Scientist: The target is a DUF5615 family PIN-like protein from Rhodothermales: MRLLVDQNVPRAVVTALREDGHDVTWAQTSHPGDPDDVLLEAAQTDDRVVITFDTDFGTLAFEEGHPASSGIILFRLTLTSPSRVAEIVRDALRSRDDWEGQFSVVDDHQIRMRPLPGT

The starting binder is a nanobody: EVQLVESGGGLVEAGGSLRLSCVASGLTSSNYVMAWFRQVPGQEREFVSHIGFVDIGPYYADSVKGRFTISRDNAKNAMYLQMNELKPDDTAVYYCAAVEYIEDDIIPPKYERFWGQGTQVTVSS

Backbone model:
Amino acid sequence: MRLLVDQNVPRAVVTALREDGHDVTWAQTSHPGDPDDVLLEAAQTDDRVVITFDTDFGTLAFEEGHPASSGIILFRLTLTSPSRVAEIVRDALRSRDDWEGQFSVVDDHQIRMRPLPGT
Amino acid sequence: EVQLVESGGGLVEAGGSLRLSCVASGLTSSNYVMAWFRQVPGQEREFVSHIGFVDIGPYYADSVKGRFTISRDNAKNAMYLQMNELKPDDTAVYYCAAVEYIEDDIIPPKYERFWGQGTQVTVSS
């Protein structure tokens, strides 16, 4: 997949996704210091799904009307260790391929998806 | 009120096996997940295993991988940890943990985390 990974996502996650053949742009290296609305716009321009741990992307897309039709995946993992986060993210992306156009929440139990608003 | 009750701890020789159980009661939905943690006195609680869901998991700490097996019985709201090839370093209080998710709108859902009282596992050399 073509991905934009938020700056606070661990390097181990980025490495694992690249090992699986994903095209990953990492905000820590490509967009240092850029706010979430700039990251979301960059993802739209490059046709990339956003991967984040930050709930603010939902607010940007649903409440503030920022274009987000490329897709957003929010991870909310509470019953694991830092060393297992990369494995969980990798497995989630392998489990399905319908992430585009969705605001997806991946927690310790399930994946929830809701259509992102059109632009 | 959610309650988590662990059982199956005890004293066992190194190389032996134990099976831990955790039964949950008072859950308000089927939207929950359970995991095992352990704690040695004077240390932080350590992740042991998480059951995951259908296509995601199970997950294990590196120190227990290949020796421990987590399983779940959804009908009984129960979780099990089969512990084989036990080592003295596995000596700890083992805690069941649960997270119950409260569905919200498009904003990320809220959750509550619960802990059991713990069950002691002691592995002698």
């Amino acid at each position: 997949m073509r991905l934009l990974v938020d700056q606070n996502v661990p390097r181990a996650v980025v490495t694992a996704l690249r090992e699986d053949g994903h095209d990953v742009t990492w905000a820590q290296t490509s967009h240092p210091g850029d706010p979430d609305d700039v990251l979301l716009e960059a993802a739209q321009t490059d046709d990339r799904v956003v991967i984040t741990f930050d709930t603010d992307f939902g607010t940007l897309a649903f409440e503030e009307g920022h274009p987000a039709s490329s897709g957003i995946i929010l991870f909310r993992l509470t019953l694991t260790s830092p060393s297992r986060v990369a494995e969980i993210v990798r497995d989630a992306l392998r489990s399905r391929d319908d992430w585009e156009g969705q605001f997806s929440v991946v927690d310790d139990h399930q994946i929830r998806m809701r259509p992102l608003p059109g632009t | 009120e959610v309650q988590l009750v662990e059982s199956g701890g005890g004293l066992v020789e190194a190389g032996g096996s134990l099976r831990l159980s955790c039964v949950a009661s008072g859950l308000t939905s089927s939207n929950y997940v359970m995991a095992w943690f352990r704690q040695v006195p004077g240390q932080e609680r350590e992740f042991v295993s998480h059951i995951g869901f259908v296509d995601i998991g199970p997950y294990y700490a590196d120190s227990v991988k290949g020796r421990f097996t987590i399983s779940r019985d959804n009908a009984k709201n129960a979780m099990y940890l089969q512990m084989n090839e036990l080592k003295p370093d596995d000596t700890a209080v083992y805690y069941c943990a649960a997270v119950e998710y409260i569905e919200d709108d498009i904003i990320p859902p809220k959750y509550e985390r619960f802990w059991g009282q713990g069950t002691q596992v002691t592995v002698s050399s």

What does the site look like?

Colleague: The target offers hydrophobic side chains such as Phe62, Leu79 and Phe103, among charged ones such as Glu63, Arg84, Asp91 and Arg112. Numbering is sequential along each chain, without an antibody scheme. All structures and binding effects here are computed, and none has been checked by experiment.

Scientist: The starting nanobody has no reliable pose, so its contacts are unknown. What does Y59D/Y111F do, in CDR2 and CDR3?

Colleague: That design is less likely to bind, by the model. It also lacks a reliable pose, so contacts cannot explain why. The start remains the running best.

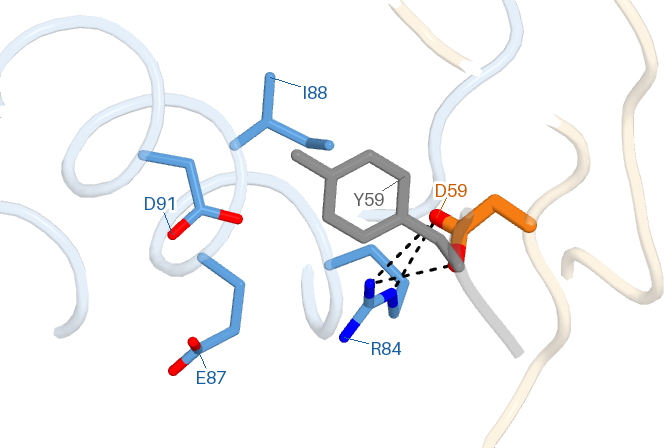
Y59D, with the old side chain gray, the new one orange, and target Arg84, Glu87, Ile88 and Asp91 blue. Here and below, any dashes link polar atoms that lie close in one sampled model; a bond that most other predictions lack is treated as absent in the text.

Scientist: And P108H in CDR3, where the proline's contacts are equally unknown?

Colleague: It is predicted to stabilize the complex and gives us a new running best. The nanobody now has a defined pose, with its His108 hydrogen-bonding to target Thr59 and Glu63. Proline's side chain cannot make such bonds, which may help anchor the loop.

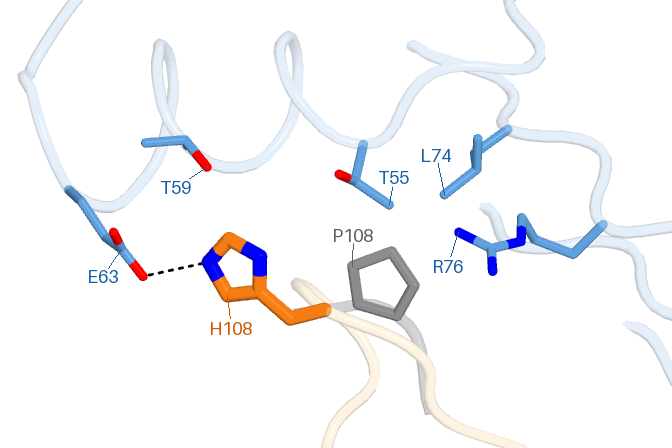
P108H beside target Thr55, Thr59 and Glu63.

Scientist: Binder Ala35 in CDR1 rests against target Leu79. What about A35I?

Colleague: The model makes binding less likely. Isoleucine only grazes target Thr78, while binder Val33 loses target Leu79 and binder Phe47 loses target Thr80 and Ser81. The branched side chain probably crowds this loop away.

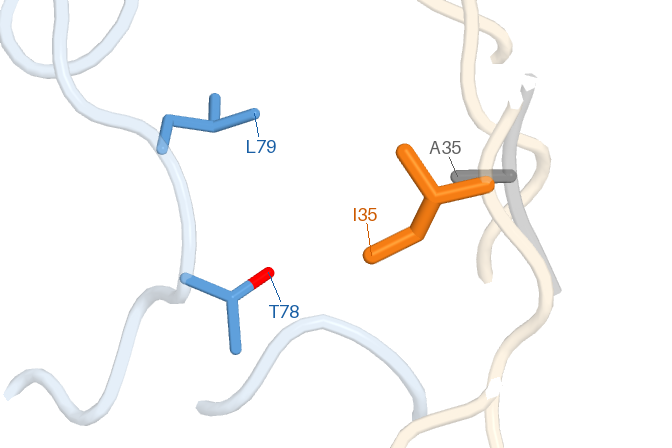
A35I with target Thr78 and Leu79.

Scientist: Binder Tyr59 lies against target Glu87, Ile88 and Asp91, hydrogen-bonding to the last. How does Y59R fare?

Colleague: Predicted binding is about the same, so tyrosine stays. Arginine finds no lasting partner, but binder Pro58 gains target Arg84 and Glu87, and binder Phe37 gains target Thr80. These may offset losses here and elsewhere.

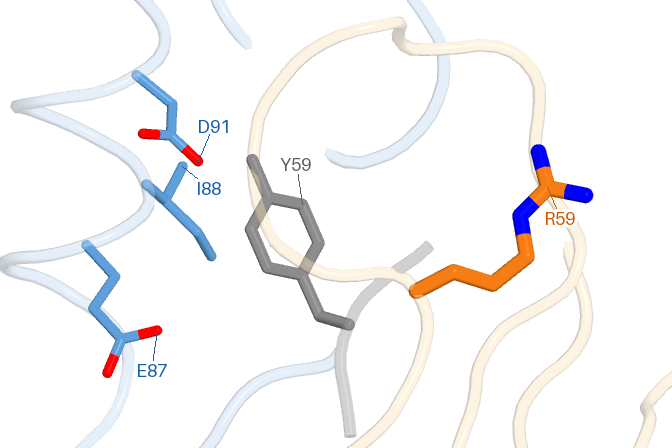
Y59R with target Glu87, Ile88 and Asp91.

Scientist: In CDR3, Ile107 touches target Gly58 and Phe62. What happens with I107Y?

Colleague: It is predicted to destabilize the complex. Tyrosine keeps both partners and reaches target Phe103, but binder Ile106 loses that same residue. The larger ring may be displacing its neighbor.

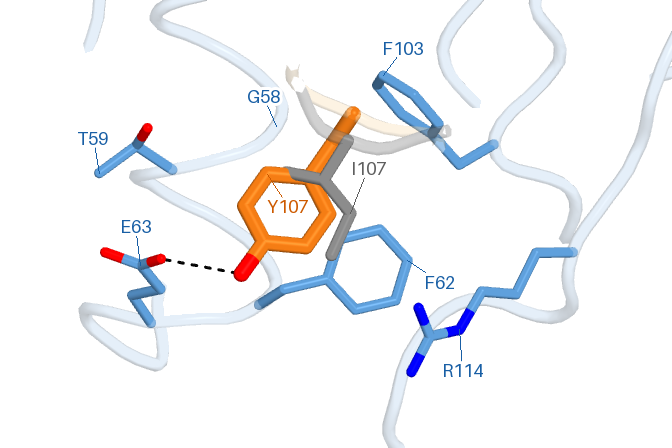
I107Y near target Gly58, Phe62 and Phe103.

Scientist: That neighbor, Ile106, covers target Phe103, Val105, Arg112, Met113 and Arg114. What about I106F?

Colleague: Modeled stability hardly moves, and the running best stands. Phenylalanine covers the same residues, while binder His108 picks up target Thr55. This strand surface seems to accept either hydrophobic shape.

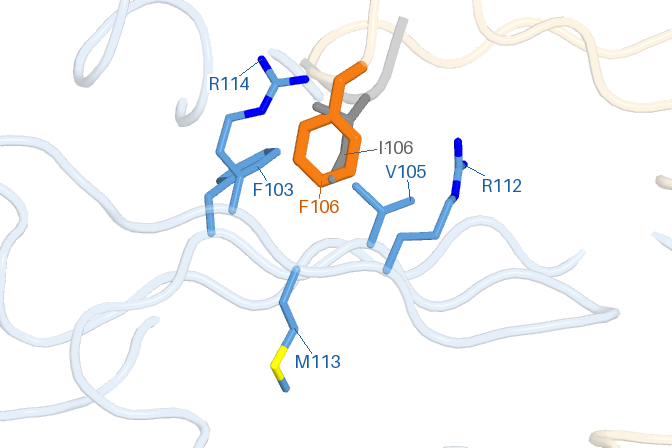
I106F against target Phe103, Val105, Arg112, Met113 and Arg114.

Scientist: Also in CDR3, Glu103 brushes target Arg112, and Arg113 brushes target Thr78. What does E103D/R113K do?

Colleague: The design is about as likely to bind, by the model, and is not kept. Binder Asp103 forms a salt bridge with target Arg112, and binder Lys113 hydrogen-bonds to the backbone of target Thr78. Such polar contacts may only repay the cost of shedding water.

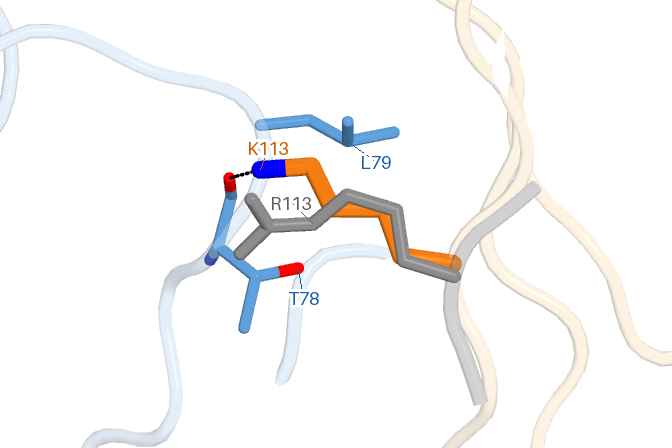
R113K beside target Thr78 and Leu79.

Scientist: Phe53 in CDR2 contacts target Leu77, Ile88 and the stretch from Val106 to His109. And F53L?

Colleague: The prediction is essentially level, so phenylalanine remains. Leucine touches target Val106, Asp108, His109 and Gln110, suggesting that a smaller hydrophobic group can serve here.

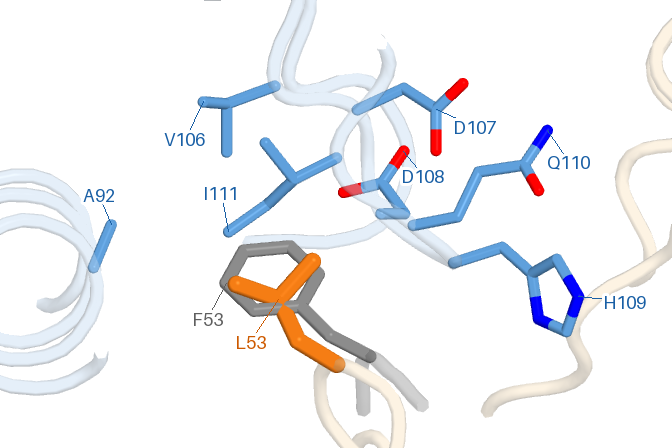
F53L with target Val106, Asp108, His109 and Gln110.

Scientist: Back to binder Tyr59, on target Glu87, Ile88 and Asp91. What about Y59V?

Colleague: Binding becomes less likely in the model. Valine touches only target Arg84, and binder His50 loses target Asp108. Arginine also gives up the tyrosine contacts without a penalty, so valine's short, branched shape may be the problem.

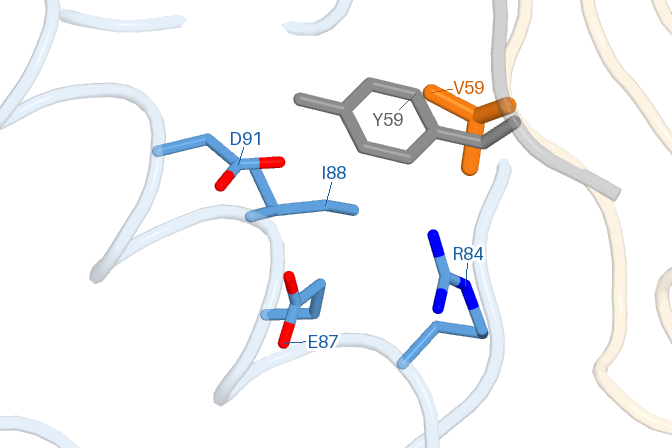
Y59V near target Arg84, Glu87, Ile88 and Asp91.

Scientist: In CDR3, Val99 sits on target Leu79, and Ile107 on target Gly58 and Phe62. How does V99I/I107F do?

Colleague: It is predicted to destabilize the complex greatly, and no reliable pose remains. Both changes add bulk, so crowding is plausible, but their effects cannot be separated.

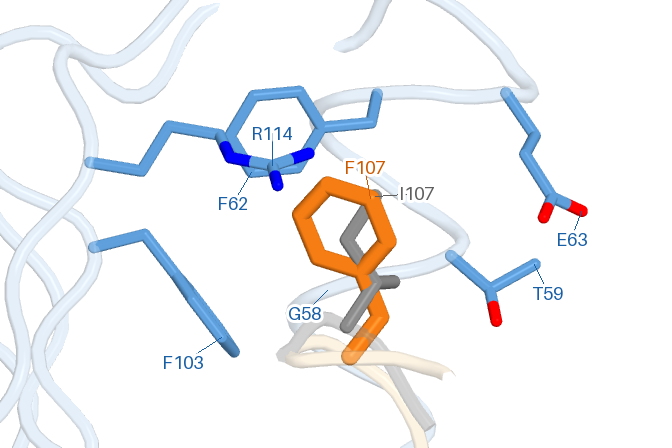
I107F with target Gly58, Phe62 and Phe103.

Scientist: What about I107F/R113I, replacing that same isoleucine and the binder arginine that skims target Thr78?

Colleague: This design is less likely to bind, by the model. Binder Ile113 still skims that threonine. Binder Phe107 trades target Gly58 for Phe103, and binder Ile106 loses target Met113. As with tyrosine, a ring may fit poorly at 107, though this pair does not isolate it.

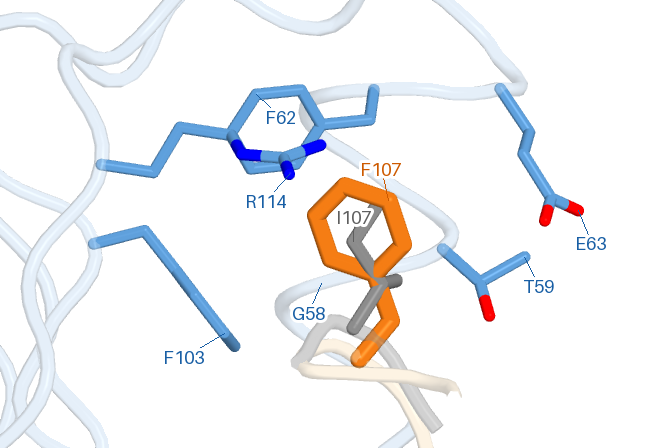
I107F alongside target Gly58, Phe62, Phe103 and Arg114.

Scientist: Tyr32 in CDR1 makes a backbone hydrogen bond to target His109. What does Y32G do?

Colleague: Binding is more likely, by the model, and this becomes the running best. Glycine hardly touches that histidine, but binder Met34 now meets target Leu79 and His109, and binder His50 also reaches the leucine. Binder Val33 and Phe53 give up some contacts. Glycine's flexibility may let the loop resettle.

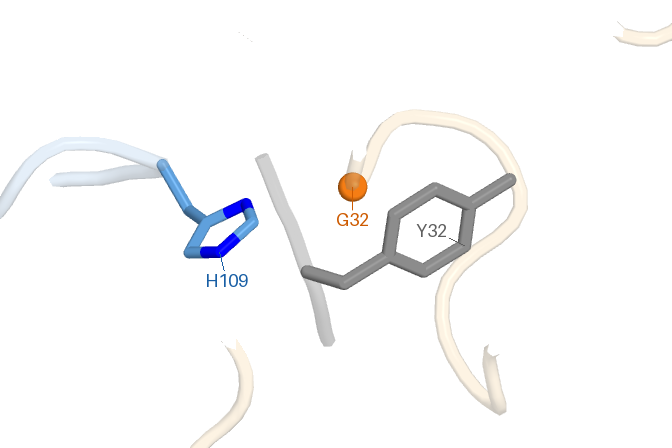
Y32G beside target His109.

Scientist: Binder Ile107 still meets target Gly58 and Phe62, and binder Tyr111 leans on target Arg76. What about I107N/Y111N?

Colleague: The model finds binding far less likely and cannot place the nanobody reliably. Small polar side chains probably sacrifice packing, though either change could be responsible.

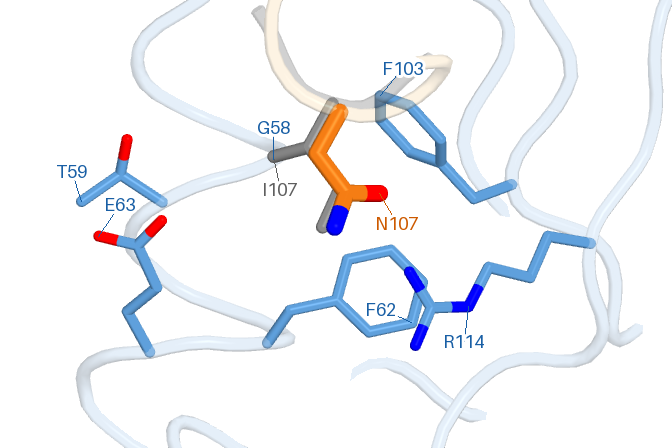
I107N near target Gly58, Phe62 and Phe103.

Scientist: In CDR2, Gly57 has no consistent partner, while Tyr59 holds target Glu87, Ile88 and Asp91. And G57T/Y59W?

Colleague: Strong destabilization is predicted. The pose shifts, with tryptophan hydrogen-bonding to target Ser81 and lying against Arg84, and binder Met34 losing target Leu79 and His109. Added bulk at either position may force the move.

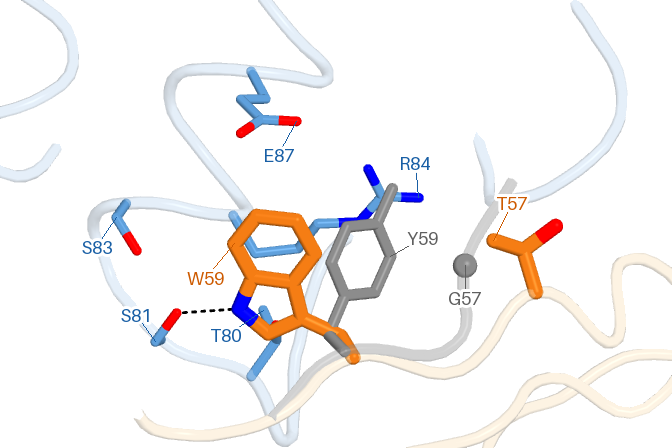
G57T/Y59W near target Ser81, Arg84 and Glu87, with the old binder overlaid on the new pose.

Scientist: Val33 in CDR1 now has no persistent target contact. What happens with V33A?

Colleague: Predicted stability is much the same, so valine stays. Alanine reaches target Asp108 and His109, but binder Met34 loses target Leu79 and His109, and binder His108 loses its bond to target Thr59. Gains and losses appear to cancel.

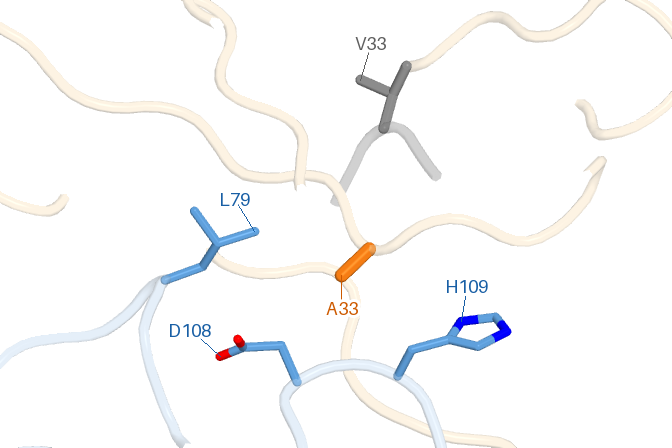
V33A near target Leu79, Asp108 and His109, with the old binder overlaid on the new pose.

Scientist: Pro109 in CDR3 nestles against target Leu74. How does P109I fare?

Colleague: It is much less likely to bind, by the model, and has no dependable pose. Isoleucine is hydrophobic too, so proline's compact ring and its restraint on the backbone are probably what matter.

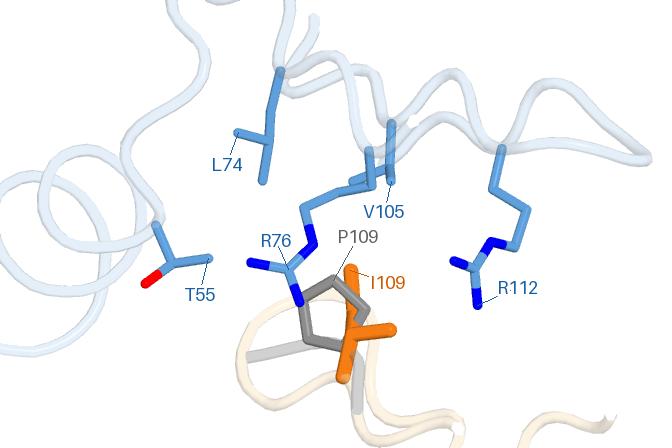
P109I with target Leu74, Arg76 and Val105.

Scientist: Val54 in CDR2 has no regular partner, and Tyr101 in CDR3 touches and hydrogen-bonds to target Asp107. What about V54S/Y101D?

Colleague: The pair is predicted to stabilize the complex and joins the running best. Binder Asp101 forms a salt bridge with target Arg112, which binder Asp104 gives up. The serine lightly touches target Ser95 and Ile111, and binder His50 gains a bond to the backbone of target Asp108. A better-placed charge may help, but neither change is tested alone.

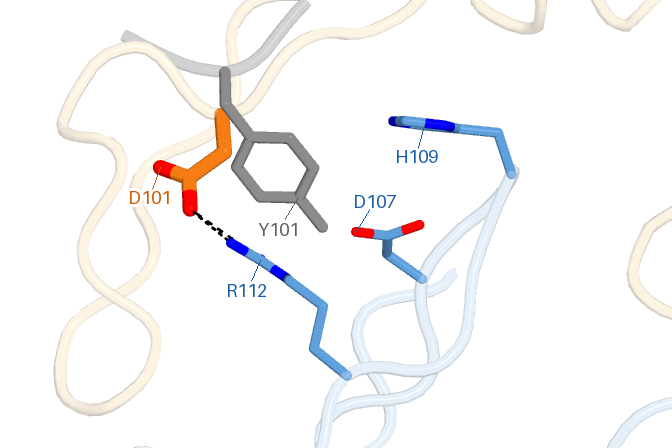
Y101D with target Asp107, His109 and Arg112.

Scientist: In CDR2, Ile56 lies along target Asp91, Ala92 and Ser95, while Tyr59 meets target Glu87 and Ile88 and bonds to Asp91. What does I56L/Y59R do?

Colleague: It is predicted to destabilize the complex sharply. Arginine forms salt bridges with target Glu87 and Asp91, yet leucine loses target Ser95, and binder Asp101 loses its packing against target Arg112. Y59R alone is neutral in an earlier background, so leucine, the combination or the changed background may be responsible.

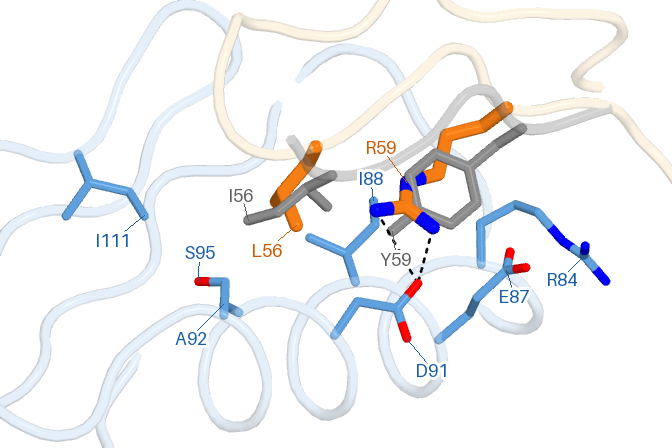
I56L/Y59R beside target Glu87, Ile88, Asp91, Ala92 and Ser95.

Scientist: Which design is best overall?

Colleague: The one carrying Y32G/V54S/Y101D/P108H, which by the model is far more likely to bind than the start and has a confidently predicted interface: EVQLVESGGGLVEAGGSLRLSCVASGLTSSNGVMAWFRQVPGQEREFVSHIGFSDIGPYYADSVKGRFTISRDNAKNAMYLQMNELKPDDTAVYYCAAVEDIEDDIIHPKYERFWGQGTQVTVSS

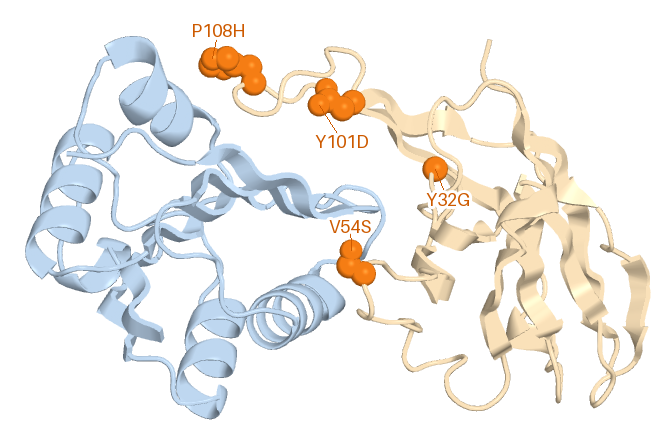
The whole final complex, with the target pale blue, the binder pale orange, and side chains that differ from the start as orange spheres.

Scientist: So what does this target want from a binder?

Colleague: In CDR3, the predictions favor a hydrophobic residue at 106 over target Phe103 and Val105, isoleucine at 107 against target Phe62, histidine at 108 bonding to target Glu63, and proline at 109 on target Leu74. Aspartate at 101, facing target Arg112, is favored together with serine at 54.

Elsewhere they favor glycine at binder position 32, close packing of binder Met34, Ala35, Phe37, His50 and Val99 around target Leu79, and a hydrophobic residue at binder 53. Binder Ile56 and Tyr59 cover the target helix bearing Asp91.

On the binder, they argue against bulk at 35, rings at 107, valine at 59 and losing the proline at 109. An extra salt bridge does not by itself improve predicted binding, so judge each new contact alongside what its neighbors lose.